# Single-residue variants of an antibody Fv directed at Q6NML5

Target, the protein with UniProt accession Q6NML5: MFSEVEMARDVAICAKHLNGQSPHQPILCRLLQDLIHEKACREHGFYLGITALKSIGNNKNNNIDNENNHQAKILTFPVSFTCRTFLPARGDILQGTVKKVLWNGAFIRSGPLRYAYLSLLKMPHYHYVHSPLSEDEKPHFQKDDLSKIAVGVVVRFQVLAVRFKERPHKRRNDYYVLATLEGNGSFGPISLTGSDEPYM

Starting Fv, heavy and light variable domains: VH: QVQLVQSGAEVKKPGASVKVSCKASGYTFTFYDINWVRQATGQGLEWMGWINPDSGWTGYAQKFQGRVTMTRNTSISTAYMELSSLRSEDTAVYYCAREEYSGADWEYYYGMDVWGQGTTVTVSS VL: QSVLTQPPSVSAAPGQKVTISCSGSSSNIGNNYVSWYQQLPGTAPKLLIYDNNKRPSGIPDRFSGSKSGTSATLGITGLQTGDEADYYCATWDDSLSGYYVFGGGTKLTVL

Binder residues carry the prefix H: or L: for the heavy or light chain, and target residues carry none. Numbering is sequential along each chain and follows no antibody scheme. All structures and outcomes were predicted computationally, and none was tested by experiment.

The site was rich in basic residues. A target loop presented Lys170 to H:Asp33 and H:Glu99, Arg172 to H:Asp54, and His169 to the light chain. CDR-H2 lay against the helix bearing Gln33, Asp34 and His37, while CDR-H3 reached the strand residues Phe107, Arg163, Lys165 and Tyr176. Each variant was made from, and compared with, the best design up to that point, termed the working design.

## Variant 1: heavy-chain alanine 104 to tyrosine

The binder carrying H:Tyr104 was predicted to outperform the starting design in binding the target. In CDR-H3, H:Ala104 had touched only Phe107. The tyrosine kept that contact and extended to Lys100 and Tyr115, and in the shifted pose H:Tyr101 gained a hydrogen bond to Arg172. The ring probably covered aromatic and aliphatic surface that a methyl group could not reach. This variant became the working design.

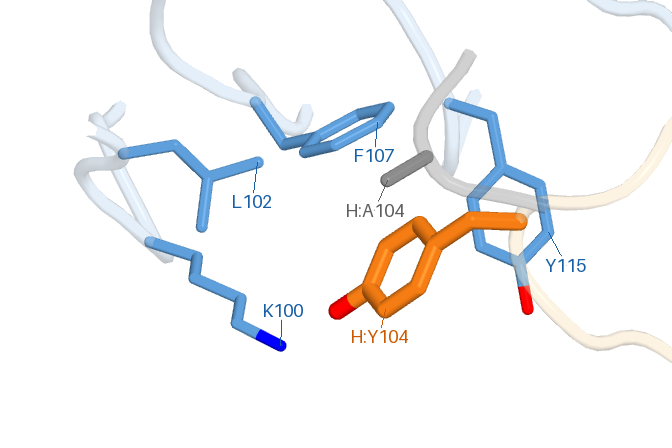
Heavy-chain alanine 104 to tyrosine, with the old side chain in gray, the new one in orange, and target residues Lys100, Leu102, Phe107 and Tyr115 in blue. Here and below, any dashes link polar atoms that lie close in one sampled model; the text goes by what most predictions agree on, which may be fewer bonds.

## Variant 2: heavy-chain aspartate 33 to serine

The H:Ser33 variant was predicted to bind far less strongly than the working design. H:Asp33, in CDR-H1, had rested against Lys170 and formed a salt bridge with it. With serine, the binder could not be placed reliably on the target. Serine is shorter and uncharged, so loss of the ion pair was the likely cause. The aspartate was retained.

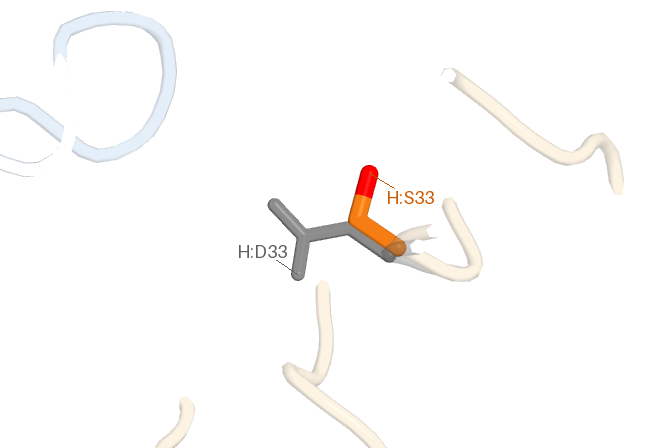
Heavy-chain aspartate 33 to serine, with the previous binder superimposed on the new pose.

## Variant 3: light-chain tryptophan 92 to isoleucine

Computed binding was severely impaired with L:Ile92. The CDR-L3 tryptophan had lain against His169, whereas the variant gave no dependable pose from which to read contacts. A smaller, branched side chain presumably could not replace the flat face that the indole offered to the histidine. The edit was discarded.

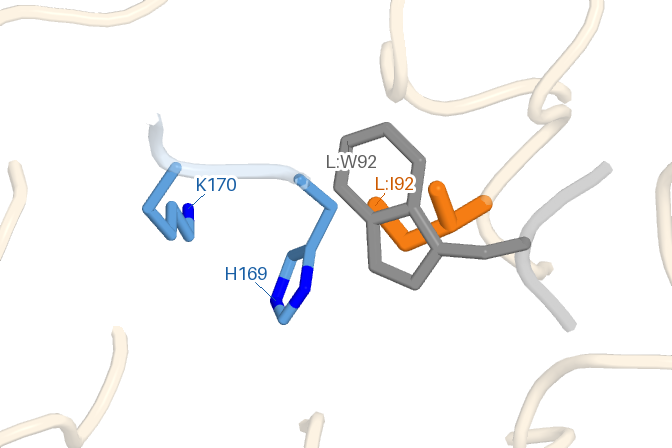
Light-chain tryptophan 92 to isoleucine, beside target residues His169 and Lys170.

## Variant 4: heavy-chain asparagine 52 to aspartate

With H:Asp52, the binder fell far short of the working design in predicted binding. H:Asn52, in CDR-H2, had contacted His37, and the modelled arrangement of the variant was too uncertain to assign new contacts. The edit added a charge near H:Asp54 with little change in shape, but the contacts did not explain so large a loss. The asparagine stayed.

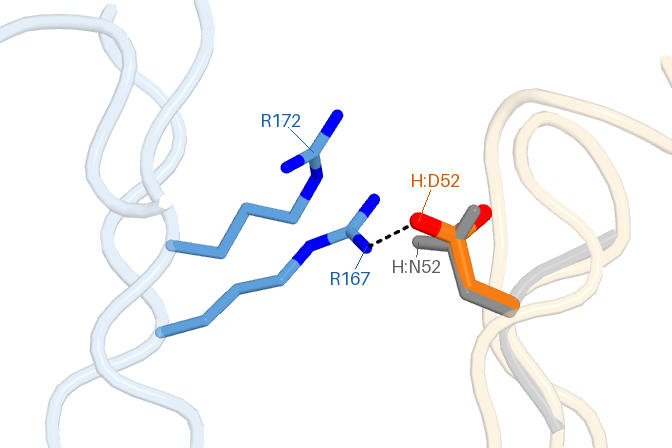
Heavy-chain asparagine 52 to aspartate, with target residues Arg167 and Arg172 and the previous binder overlaid on the new pose.

## Variant 5: heavy-chain phenylalanine 31 to asparagine

The H:Asn31 variant was computed to bind much more weakly than the working design. H:Phe31, in CDR-H1, had only grazed Arg114, and asparagine formed a hydrogen bond to it. Elsewhere, H:Asp33 gained a salt bridge with Arg167, but Arg172 lost its salt bridge with H:Asp54 and its hydrogen bond with H:Tyr101, and H:Tyr104 parted from Tyr115. These losses may have outweighed the gains. The edit was not kept.

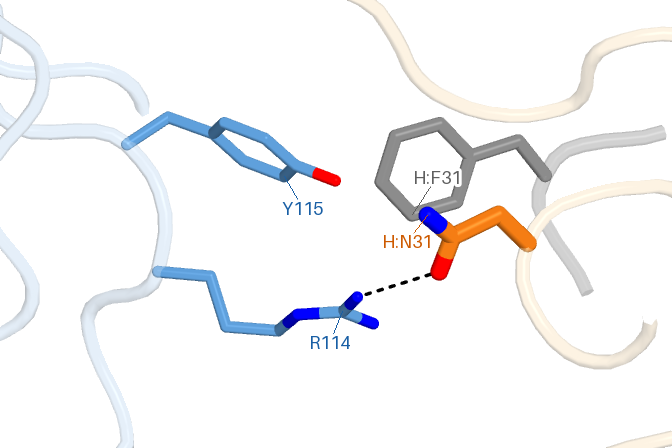
Heavy-chain phenylalanine 31 to asparagine, beside target residues Arg114 and Tyr115.

## Variant 6: heavy-chain phenylalanine 31 to aspartate

Predicted binding was slightly improved with H:Asp31. The glancing contact between phenylalanine and Arg114 became a salt bridge, and only the packing of H:Tyr101 against Arg172 was lost. Because aspartate and asparagine are nearly the same size, their different outcomes suggested that negative charge suited this basic part of the site. The edit joined H:Tyr104 in the working design.

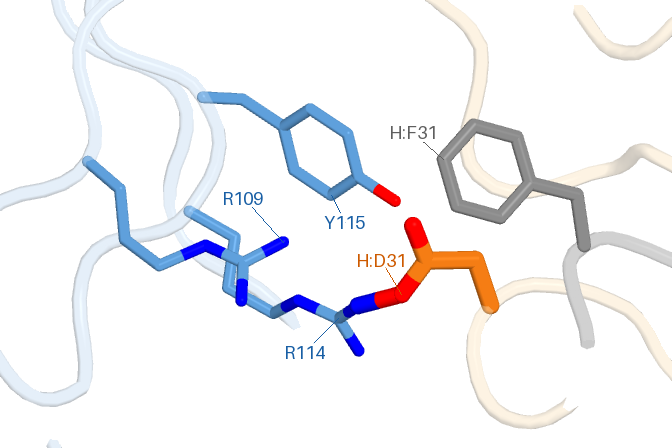
Heavy-chain phenylalanine 31 to aspartate, beside target residues Arg109, Arg114 and Tyr115.

## Variant 7: heavy-chain aspartate 33 to arginine

The binder carrying H:Arg33 was predicted to underperform the working design by a wide margin. The edit removed the carboxylate that had paired with Lys170, and no well-defined complex emerged. A long, positive side chain would be expected to crowd and repel the lysine. Since neutral serine had also fared badly, the position appeared to need the acid itself, and H:Asp33 remained.

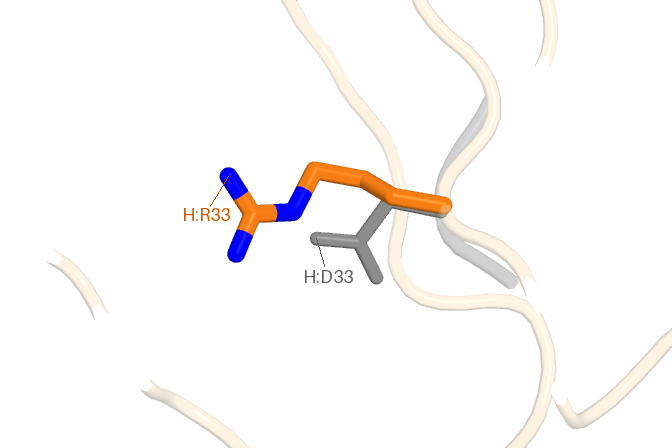
Heavy-chain aspartate 33 to arginine, with the previous binder superimposed on the new pose.

## Variant 8: heavy-chain tryptophan 57 to histidine

The H:His57 variant was modelled as binding less strongly than the working design. H:Trp57, in CDR-H2, had hydrogen-bonded to Asp34 and contacted Gln33, His37 and Arg171. Histidine preserved the helix contacts but no longer reached Arg171. The pose also moved, separating H:Tyr104 from Tyr115. New polar contacts from H:Asp31 to Tyr115 and from H:Asp33 to Arg167 apparently did not make up for the lost packing, and the edit was dropped.

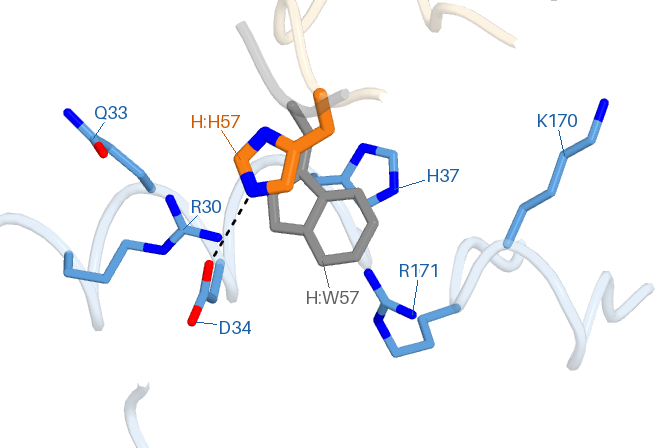
Heavy-chain tryptophan 57 to histidine, with target residues including Gln33, Asp34, His37 and Arg171.

## Variant 9: heavy-chain tryptophan 57 to tyrosine

Computed binding was improved with H:Tyr57. In a shifted pose, tyrosine kept the hydrogen bond to Asp34 and the contact with His37. It gave up Gln33 and Arg171, but lay against Arg30 and Asp34 and added a hydrogen bond to Arg30. H:Tyr101 also regained its packing against Arg172. A phenolic hydroxyl can both donate and accept hydrogen bonds, which may have let tyrosine engage the helix better than either tryptophan or the shorter histidine. The edit was carried forward.

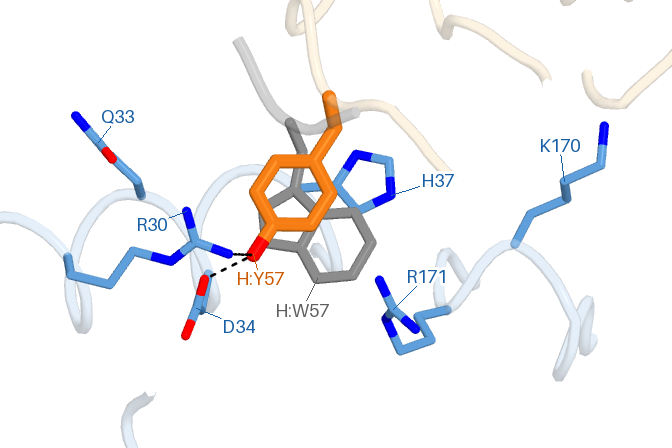
Heavy-chain tryptophan 57 to tyrosine, with target residues including Arg30, Gln33, Asp34 and His37.

## Variant 10: heavy-chain glutamate 99 to valine

With H:Val99, the binder ranked far below the working design in predicted binding. H:Glu99, in CDR-H3, had formed a salt bridge with Lys170, which valine scarcely reached. The binder shifted, breaking the salt bridge between H:Asp54 and Arg172 and the contact between H:Tyr104 and Tyr115, although H:Asp31 gained contacts with Arg109 and Arg114. Removing a countercharge from Lys170 probably drove the loss. The working design was unchanged.

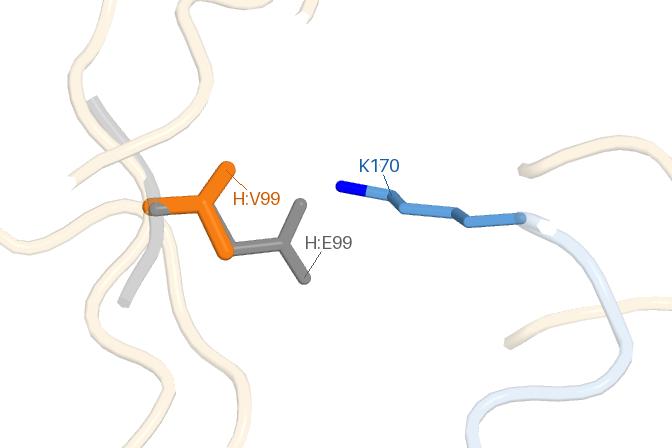
Heavy-chain glutamate 99 to valine, with target residue Lys170 and the previous binder overlaid on the new pose.

## Variant 11: heavy-chain asparagine 52 to aspartate

In a background that now included H:Asp31 and H:Tyr57, the H:Asp52 variant was predicted to bind about as strongly as the working design. Aspartate kept the asparagine's contact with His37, added a hydrogen bond to it, and formed a salt bridge with Arg172. As the pose moved, however, H:Asp54 lost its salt bridge with Arg172, and H:Ser55 and H:Tyr57 lost their hydrogen bonds to His37 and Arg30, respectively. The new interactions thus seemed largely to replace existing ones. The contrast with variant 4 suggested that the effect depended on the surrounding sequence. The edit was not adopted.

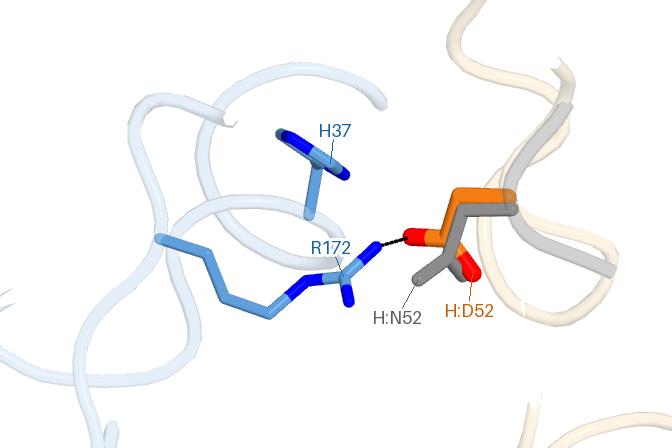
Heavy-chain asparagine 52 to aspartate, with target residues His37 and Arg172 and the previous binder superimposed on the new pose.

## Variant 12: heavy-chain glutamate 99 to aspartate

Predicted binding was improved with H:Asp99. The shorter acid kept the salt bridge with Lys170, and the neighbouring H:Glu100 now also lay against that lysine and paired with its charge. H:Asn52 gained contact with Arg172, while H:Tyr101 lost its packing there and its backbone hydrogen bond to Arg167. Shortening the side chain while retaining its charge may have let the acids gather more closely around Lys170. The edit entered the working design.

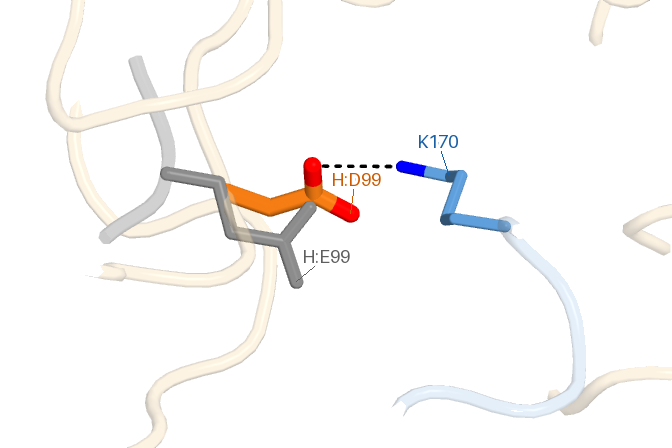
Heavy-chain glutamate 99 to aspartate, beside target residue Lys170.

## Variant 13: heavy-chain glutamate 100 to threonine

The binder carrying H:Thr100 greatly underperformed the working design in computed binding. H:Glu100 had formed salt bridges from CDR-H3 to Arg167 and Lys170, whereas threonine made no persistent contact with the target. H:Trp50 also parted from His37, and H:Ser102 lost its backbone hydrogen bond to Tyr115. Threonine presumably lacked the reach and charge to hold the basic loop, and contacts gained elsewhere did not compensate. The glutamate was retained.

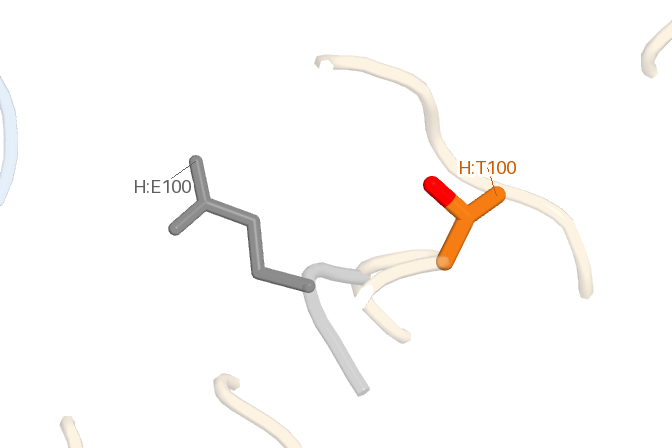
Heavy-chain glutamate 100 to threonine, with the previous binder overlaid on the new pose.

## Variant 14: heavy-chain aspartate 99 to methionine

The H:Met99 variant was predicted to bind far less strongly than the working design. The aspartate's salt bridge with Lys170 disappeared, and methionine found no stable partner on the target. In the altered pose, H:Glu100 no longer packed against Lys170, and H:Asp54 lost a salt bridge with Arg114. Together with the valine result, this suggested that a nonpolar side chain, short or long, could not substitute for the acid. The edit was discarded.

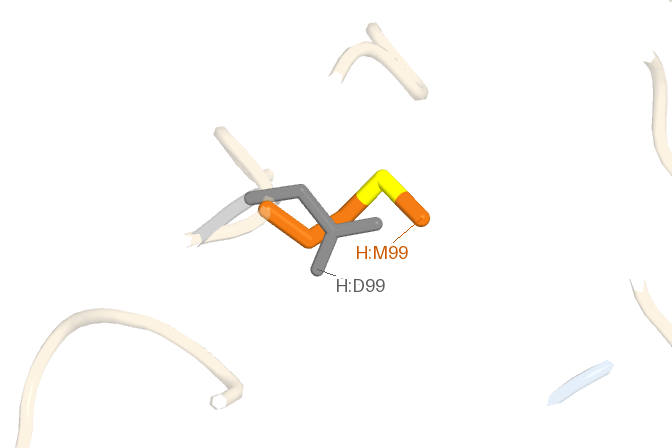
Heavy-chain aspartate 99 to methionine, with the previous binder superimposed on the new pose.

## The final design

The best design overall was variant 12: VH: QVQLVQSGAEVKKPGASVKVSCKASGYTFTDYDINWVRQATGQGLEWMGWINPDSGYTGYAQKFQGRVTMTRNTSISTAYMELSSLRSEDTAVYYCARDEYSGYDWEYYYGMDVWGQGTTVTVSS VL: QSVLTQPPSVSAAPGQKVTISCSGSSSNIGNNYVSWYQQLPGTAPKLLIYDNNKRPSGIPDRFSGSKSGTSATLGITGLQTGDEADYYCATWDDSLSGYYVFGGGTKLTVL

It combined heavy-chain phenylalanine 31 to aspartate, tryptophan 57 to tyrosine, glutamate 99 to aspartate and alanine 104 to tyrosine with an unchanged light chain. It was predicted to bind far better than the starting design, and its interface was modelled with confidence.

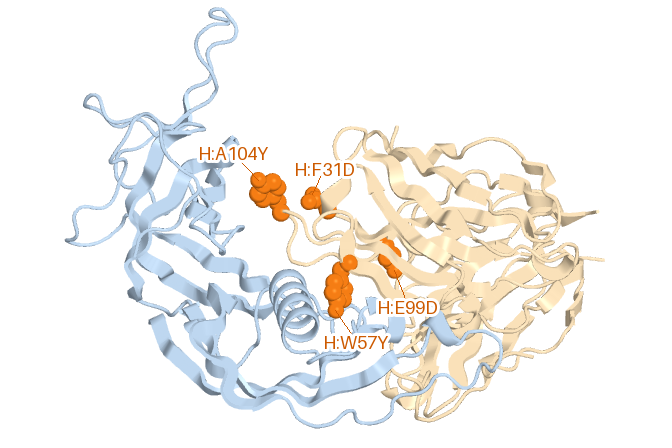
The final complex, with the target in pale blue, the binder in pale orange, and the side chains that differ from the start as orange spheres.

## What the target favored in a binder

Above all, the predictions favored acidic side chains around Lys170. H:Asp33, H:Asp99 and H:Glu100 all paired with it, and H:Asp33 and H:Glu100 also engaged Arg167. At heavy-chain position 99, aspartate was preferred to glutamate. H:Asp54 paired with Arg114 and Arg172 but was never varied. Aspartate was only slightly favored at heavy-chain position 31, and its salt bridge with Arg114 did not persist in the final interface.

Around these charges, the predictions favored aromatic residues: H:Tyr104 against Lys100, Phe107 and Tyr115, H:Tyr57 hydrogen-bonded to Arg30 and Asp34, and L:Trp92 against His169 and Lys170. H:Trp50 and H:Trp106 supplied further packing, though neither was tested.

The predictions argued against neutral or positive replacements for the acids facing Lys170, and against L:Ile92, H:His57 and H:Asn31. Extra negative charge did not help everywhere, since H:Asp52 was strongly disfavored in one background and brought no gain in another, where it took over partners that its neighbours had already engaged.